Mutating a helical minibinder against a Thorarchaeota rhodanese domain

A tyrosine on a target helix is the landmark of this site. A loop carrying proline, serine and glycine follows it, and a patch of aspartates and arginines completes the surface. The target is a rhodanese domain-containing protein from Candidatus Thorarchaeota, possibly just one domain of it. All structures and outcomes here reflect how a computational model sees the interface, and none comes from an experiment.

Target: MVDGSNLAYHLAPSGIPRVRNLIVGYQSLTKAGYRVITVISAALSHNIDQPDVLQGLIDRGQVIKAESGTNDDLTIIRIAQRDNADIVSNDRFLEWRDRYPWLESRLKRYRMTPSGLILSRSLGVQQKR

Starting binder: MSKAERLLARIRRLRPLVLPHYRGAWDYYYKQALNIEDDEEADELTRDFDEFERRVRREAAAQ

Folding the sequences together gives this model.
């Protein structure tokens, strides 16, 4: 599972989140053999650089939009818990670690490279070839 | 004071100048700064934030 709001803002110093990051992340992880679901905040759909493209990803089921008025981190945590999924994000969810101690083993950090998104080693996880 | 703590202080001080369309990006930088693990990460985030801060201050001055 991908933390889409974290990914969309990555390397976007203009302050405008980029739908391209979500597309590249989905393609990279799918190519690596993962089944991918991306979760975004409701606010991201209003701030994203290409809202029509984002809506297409939602319509195809690649992206799930969190409900308005809910905490985005909690939505991500609850879906990952329900689906028994890893979370791809550079956010460590530090304020939630005490309540959800399983987060430590499920969080996977990432890097964006010219060839796409790669998962980084987090706290002792195997590296990719 | 660590590099991460100094960056957090800069991010907090910027908040009153952040126009509504920059709020999402400001929230992103704030949360990323809380997640810094070492000085290398702090340096990388600082370089990105420097450009974002310049944009925010320029637009605030134009208001």
């Amino acid at each position: 599972m991908v933390d889409g709001s974290n990914l969309a803002y990555h390397l976007a110093p203009s302050g405008i989140p980029r739908v391209r990051n979500l597309i590249v992340g989905y393609q990279s992880l799918t190519k690596a053999g993962y089944r991918v679901i991306t979760v975004i905040s409701a606010a991201l759909s209003h701030n994203i650089d290409q809202p029509d493209v984002l809506q297409g990803l939602i319509d195809r089921g690649q992206v799930i939009k969190a409900e308005s008025g809910t905490n985005d981190d909690l939505t991500i945590i609850r879906i990952a818990q329900r689906d028994n999924a890893d979370i791809v994000s550079n956010d460590r969810f530090l304020e939630w670690r005490d309540r959800y101690p399983w987060l430590e083993s499920r969080l996977k950090r990432y890097r964006m490279t010219p060839s796409g998104l790669i998962l980084s080693r987090s706290l002792g996880v195997q590296q990719k070839r | 004071m660590s590099k991460a703590e100094r960056l957090l202080a800069r991010i907090r001080r910027l908040r009153p100048l952040v126009l509504p369309h920059y709020r999402g990006a400001w929230d992103y930088y704030y949360k990323q700064a809380l997640n810094i693990e070492d000085d290398e990460e702090a340096d990388e985030l600082t370089r990105d934030f420097d450009e974002f801060e310049r944009r925010v201050r320029r637009e605030a001055a134009a208001q």

The binder initially meets the target through helix 2, helix 3 and the loop between them. Each step mutates the parent sequence, meaning the best design so far, and is compared with it. Mutations are always in the binder.

1. E37A with E51W is expected to reduce affinity. In the parent, loop residue E37 forms salt bridges with target R92 and R109, and E51 on helix 3 rests against target P13. Alanine cannot pair with arginine, and tryptophan adds considerable bulk. The variant has no reliable placement on the target, so either mutation could be responsible. Both are dropped.

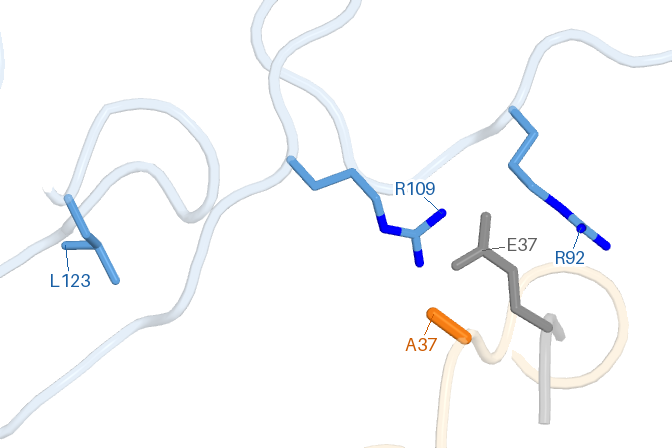
E37A near target R92 and R109, with the old side chain gray, the new one orange and target residues blue. In every panel, a dashed line is a polar contact in that particular model; the text counts only contacts that most of the models share.

2. With N35Y and F52M, the modelled interface deteriorates. N35 on helix 2 hydrogen bonds to target D91 and to the backbone of target R92, while F52 on helix 3 covers target G15. A tyrosine ring probably cannot reproduce the small amide's close fit, though the binding mode is too uncertain to confirm this.

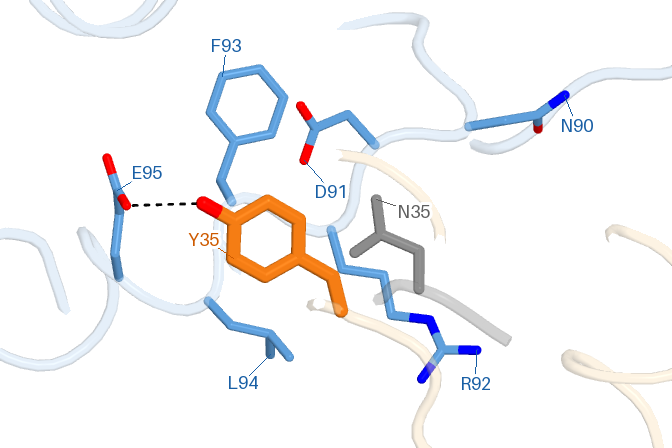
N35Y beside target D91, R92 and their neighbors.

3. The predicted effect of E37D plus E51S is negative, and no dependable complex emerges. Aspartate keeps the charge but is one carbon shorter, which may leave it short of target R92 and R109. Serine also offers less surface to target P13.

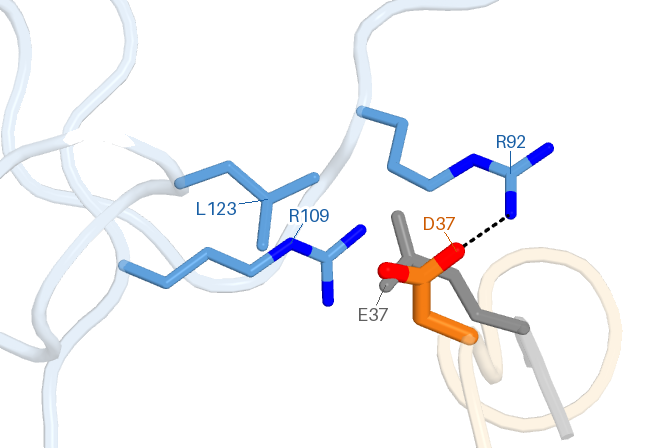
E37D with target R92, R109 and L123.

4. Combining Y22T, E37Y and R55L is expected to hurt. This alters three contacts at once: Y22 on helix 2 with target G15, E37 with the target arginines, and R55 on helix 3 with target S14. Losing the acid is one plausible cause, but the model cannot place this variant convincingly.

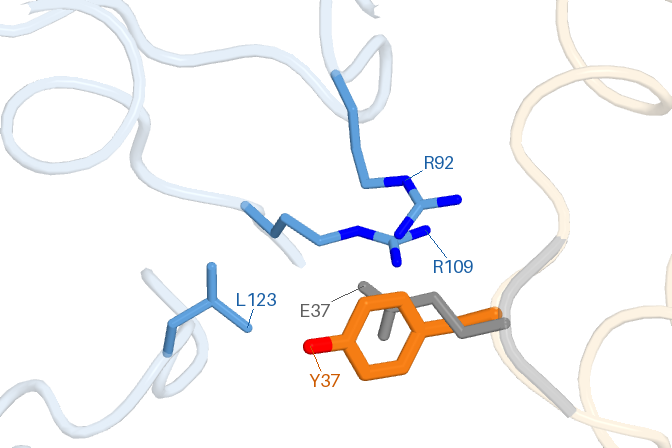
E37Y near target R92 and R109, with the variant superposed on the earlier design's pose.

5. Y22W, Y28F and N35Y, all on helix 2, are expected to reduce affinity. Tryptophan enlarges the ring beside target G15, phenylalanine removes a hydroxyl beside target Y9, and tyrosine again replaces the amide at target D91 and R92. The docking is unresolved. N35Y is a suspect because step 2 shares it.

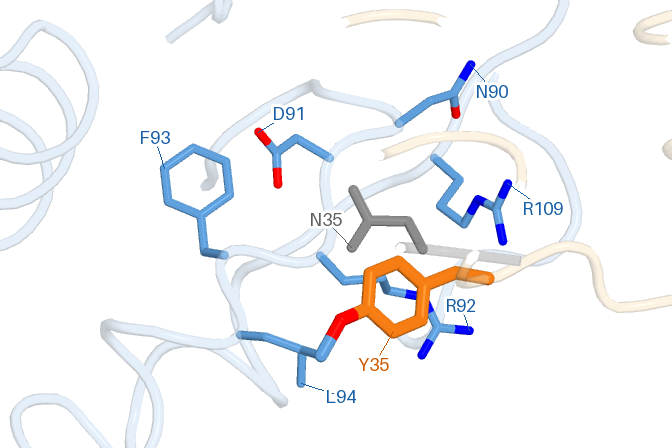
N35Y among target N90, D91, R92 and R109.

6. I36M, E41D and E51Q leave the modelled interface about level, so the parent sequence stays. Loop residue I36 only grazes target R92, and methionine finds no steady partner. D41 on helix 3 keeps the salt bridge to target R109, and Q51 still lies against target P13, suggesting that this contact needs no charge. Meanwhile, N35 trades packing on target D91 for target L94, and E37 loses its bridge to target R109.

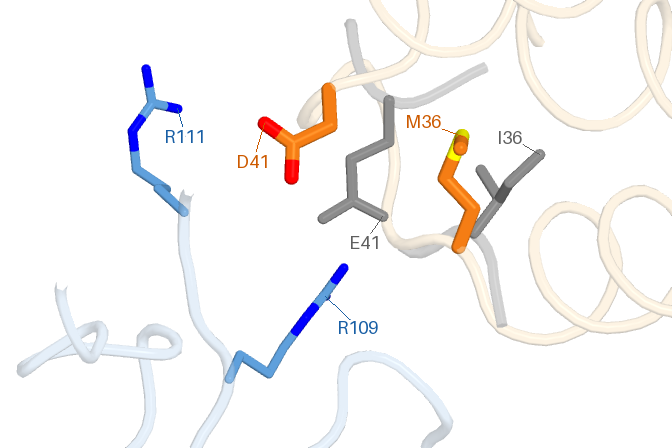
E41D and I36M with target R109 and R111.

7. For Q32H with R55L, the predicted effect is negative. Q32 on helix 2 hydrogen bonds to target N6, and R55 leans on target S14. Histidine changes the hydrogen bonding geometry, while leucine is shorter than arginine and nonpolar. With the binder's position in doubt, their effects cannot be separated.

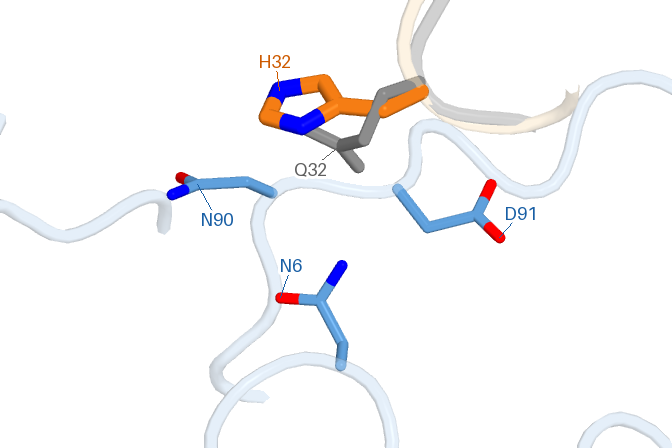
Q32H near target N6, N90 and D91.

8. The modelled interface deteriorates with I36L and E51Y, leaving no trustworthy arrangement of the chains. I36 has little target contact to lose, which casts some suspicion on the new ring beside target P13. Aromatics often stack well on proline, but nothing here shows that happening.

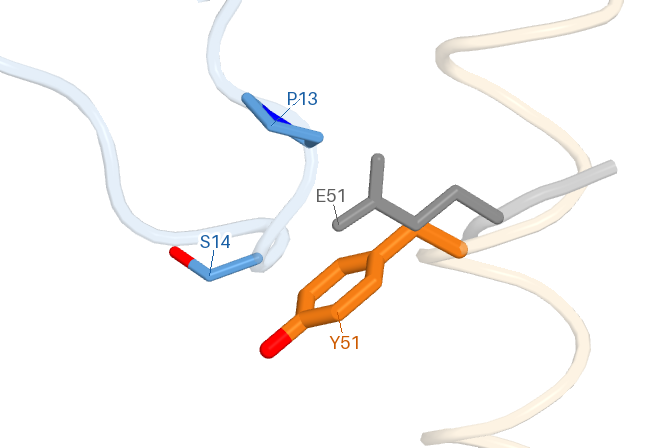
E51Y beside target P13 and S14.

9. G24A, E37R and E51D together are expected to hurt. G24 on helix 2 just brushes target Y9, and aspartate shortens the side chain at target P13. Arginine at 37 puts a positive charge where target R92 and R109 had an acidic partner. Repulsion is a reasonable guess, although no credible pose supports it.

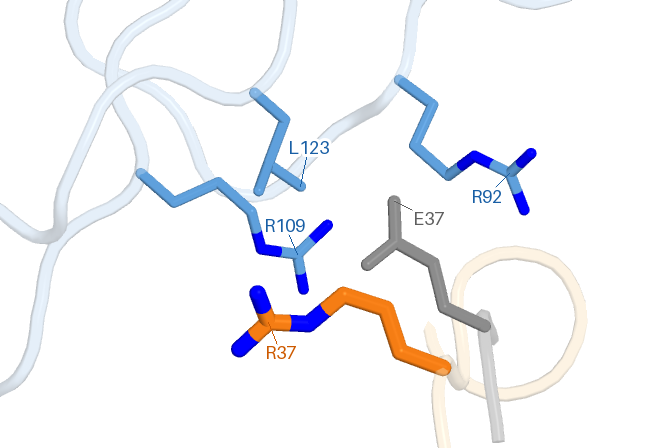
E37R with target R92, R109 and L123.

10. The set K31R, E51N and R55Y is expected to reduce affinity. K31 on helix 2 bridges target D73 and D91. Arginine keeps the charge, but its broad, flat tip may fit differently. The other mutations alter the contacts with target P13 and S14, and the model settles on no clear binding mode.

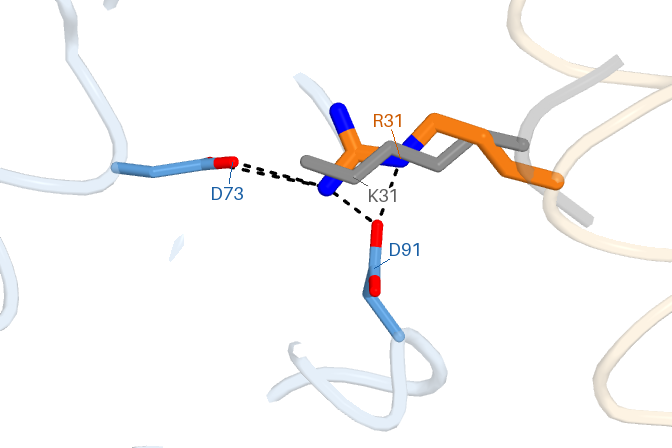
K31R next to target D73 and D91.

11. Pairing K31R with N35Y has a negative predicted effect, again without a reliable complex. Both original residues contact target D91, so two larger side chains may crowd it. Neither mutation is tested alone, and the parent keeps its lysine and asparagine.

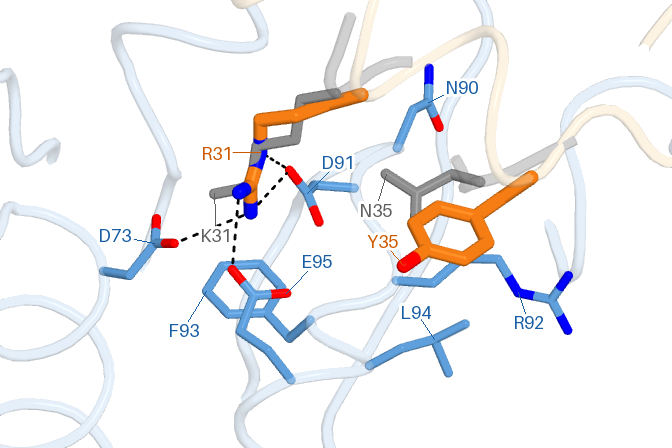
N35Y and K31R around target D73, D91 and R92.

12. With H21L, Y28L and F52I, the modelled interface deteriorates. H21 on helix 2 hardly reaches target G15, but Y28 lies against target Y9 and F52 against target G15. Replacing rings with branched aliphatic groups may loosen that packing. The placement is too uncertain to say where.

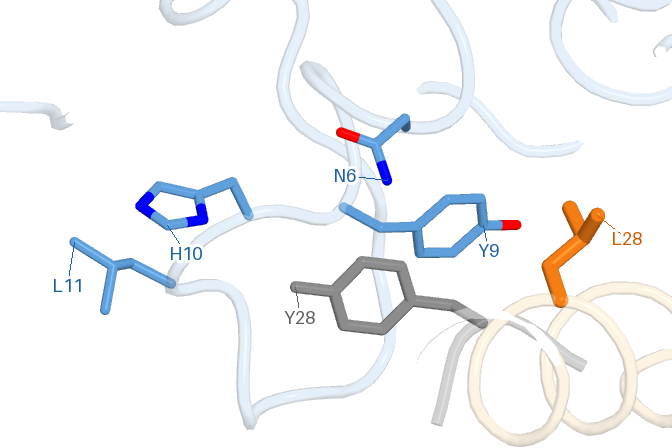
Y28L near target N6, Y9 and H10, with the variant overlaid on the earlier design's pose.

13. Y22S plus E41D is expected to hurt, and the binder has no well-defined position. D41 retains the bridge to target R109 in step 6, so suspicion leans toward serine, which removes the ring covering target G15 in this parent. That remains an inference.

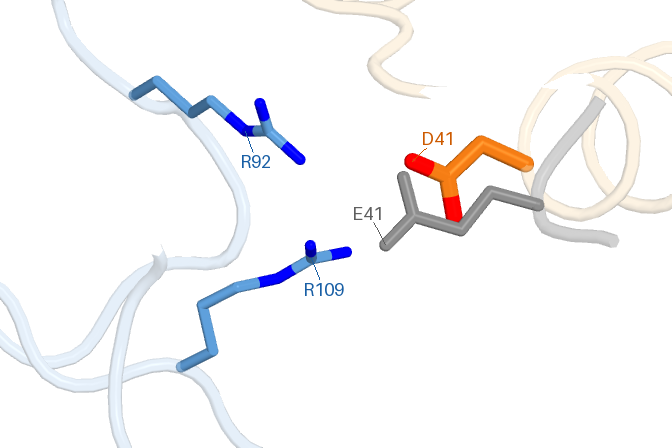
E41D with target R92 and R109.

14. G24P with Q32F is expected to enhance affinity, and both enter the parent sequence. Proline packs against target Y9, which glycine only skimmed. F32 gives up the hydrogen bond to target N6 and instead lies against target Y9 and H10. Binder Y28 also gains contact with target S5 and N6, and E37 packs against target R109. Surrounding the target tyrosine with nonpolar surface seems to outweigh the lost bond, though the two mutations share the credit.

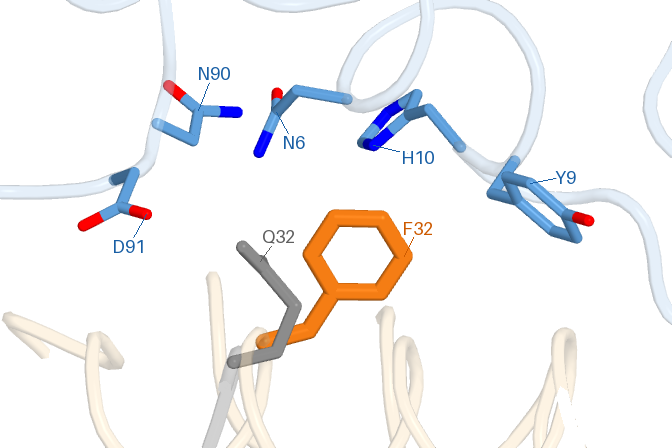
Q32F near target N6, Y9 and H10.

15. Y29F, E40L and F52I have a strongly negative predicted effect and are discarded. Y29 on helix 2 lightly touches target A12 and P13, E40 on helix 3 grazes target R111, and F52 now covers target P13 and G15. The variant sheds a hydroxyl, a charge and a ring, and loses any convincing pose. The old contacts do not explain so large a drop.

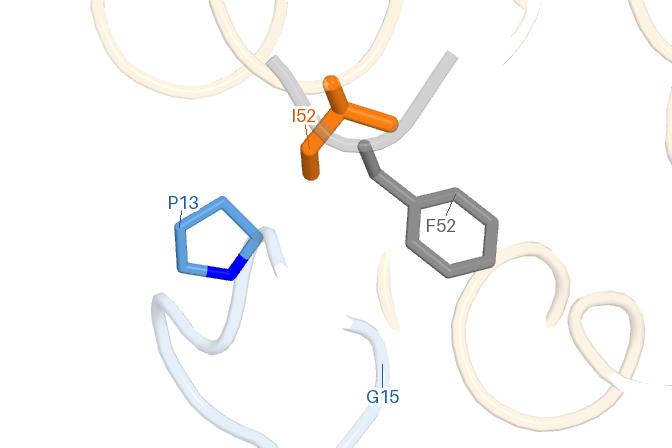
F52I beside target P13 and G15.

16. D48S, on helix 3, is expected to help and is carried forward. Aspartate sits against target L11 and P13, a poor environment for a charge. Serine keeps the L11 contact and hydrogen bonds to the backbone of target A12. Binder Y29 now bonds to that backbone too and packs on target G15. F52 shifts from target P13 to S14, while E51 leaves target P13 and A25 leaves target Y9. This lone mutation earns the credit, probably by letting the target loop sit more comfortably.

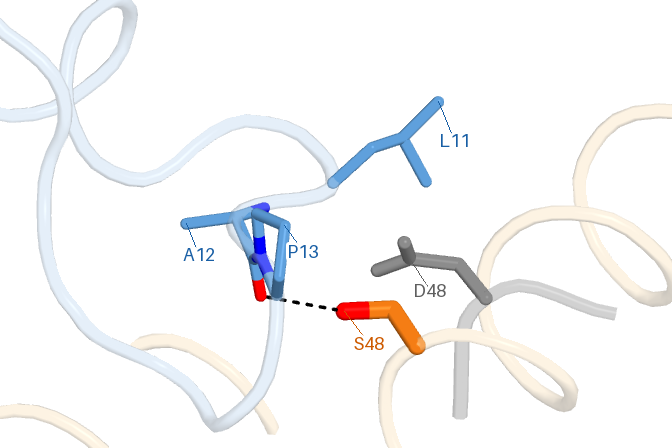
D48S with target L11, A12 and P13.

17. The modelled interface improves with R12E, A25T and F52V, giving a new parent sequence. T25 on helix 2 keeps alanine's packing on target G15 and adds a hydrogen bond to its backbone. V52 only skims target S14 and G15, while binder Y22 and E51 gain bonds to the S14 backbone, perhaps because the smaller valine makes room. S48 loses its bond to target A12, and F32 loses a contact with target N6. Position 12, on helix 1, has no steady target contact either way.

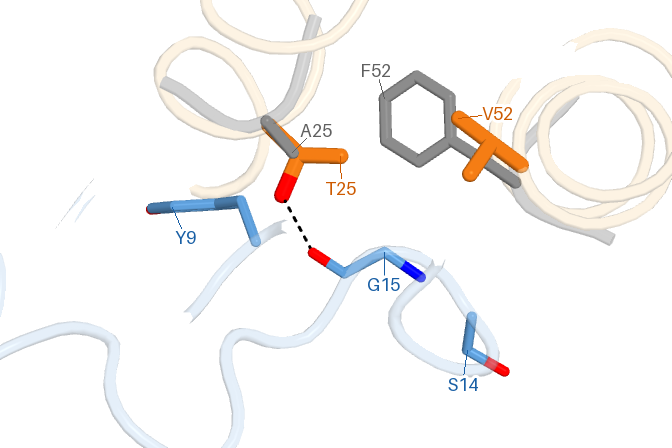
A25T and F52V near target Y9, S14 and G15.

18. Y22L, Y30R and R54A are expected to enhance affinity, and all three are kept. L22 loses tyrosine's hydrogen bond to the backbone of target S14 and has no lasting target contact. Neither do positions 30 on helix 2 and 54 on helix 3, before or after. However, binder R55 now bonds to the S14 backbone, and Y28 gains packing on target N6. Any benefit appears indirect, and the contacts do not reveal which mutation supplies it.

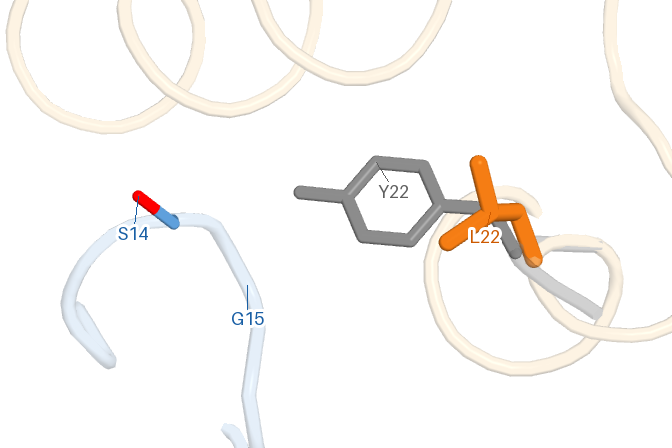
Y22L with target S14 and G15.

19. E40Q with R55L is expected to hurt, so the parent sequence stands. Position 40 just grazes target R111 with either side chain. Leucine at 55 cannot supply arginine's hydrogen bond to the backbone of target S14 and makes only slight contact. That is the likelier cause, consistent with R55L in steps 4 and 7, though it is never isolated.

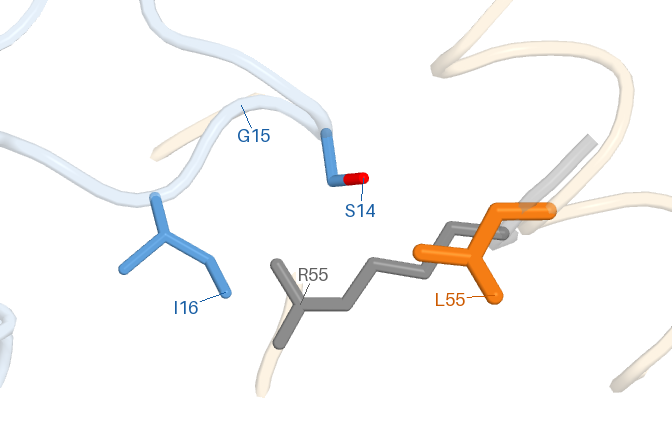
R55L beside target S14, G15 and I16.

The best design comes from step 18 and carries R12E, Y22L, G24P, A25T, Y30R, Q32F, D48S, F52V and R54A. Its modelled interface is confident and greatly improved over the start.

Final binder: MSKAERLLARIERLRPLVLPHLRPTWDYYRKFALNIEDDEEADELTRSFDEVEARVRREAAAQ

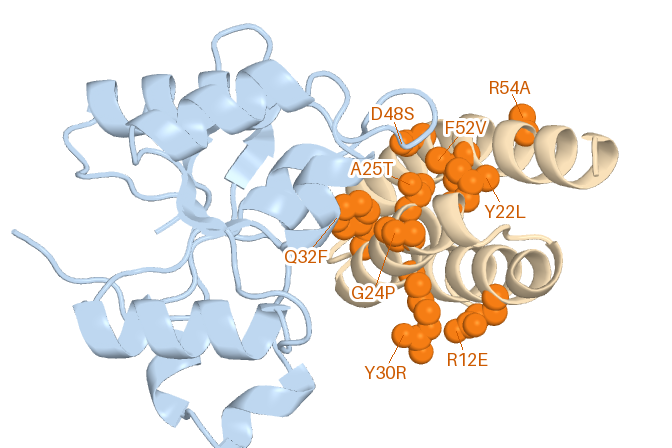
The final complex, with the target pale blue, the binder pale orange and side chains that differ from the start as orange spheres.

Around target Y9 and H10, the predictions favor ring packing from binder Y28 and F32, the latter introduced alongside P24. Along the target loop from A12 to G15, they favor side chains that hydrogen bond to backbone: T25, Y29, E51 and R55. A small, uncharged residue at 48 suits target L11, which is the only preference shown by a single mutation. Valine works at 52 in its final surroundings, although variants with isoleucine or methionine fare worse.

At the charged patch, the predictions favor K31 against target D73 and D91, the compact amide of N35 at target D91 and R92, and acids at 37 and 41 facing target R109. On the evidence of combined mutations, they argue against tyrosine at 35, arginine at 31, leucine at 55, large rings at 51 and replacing the glutamate at 37.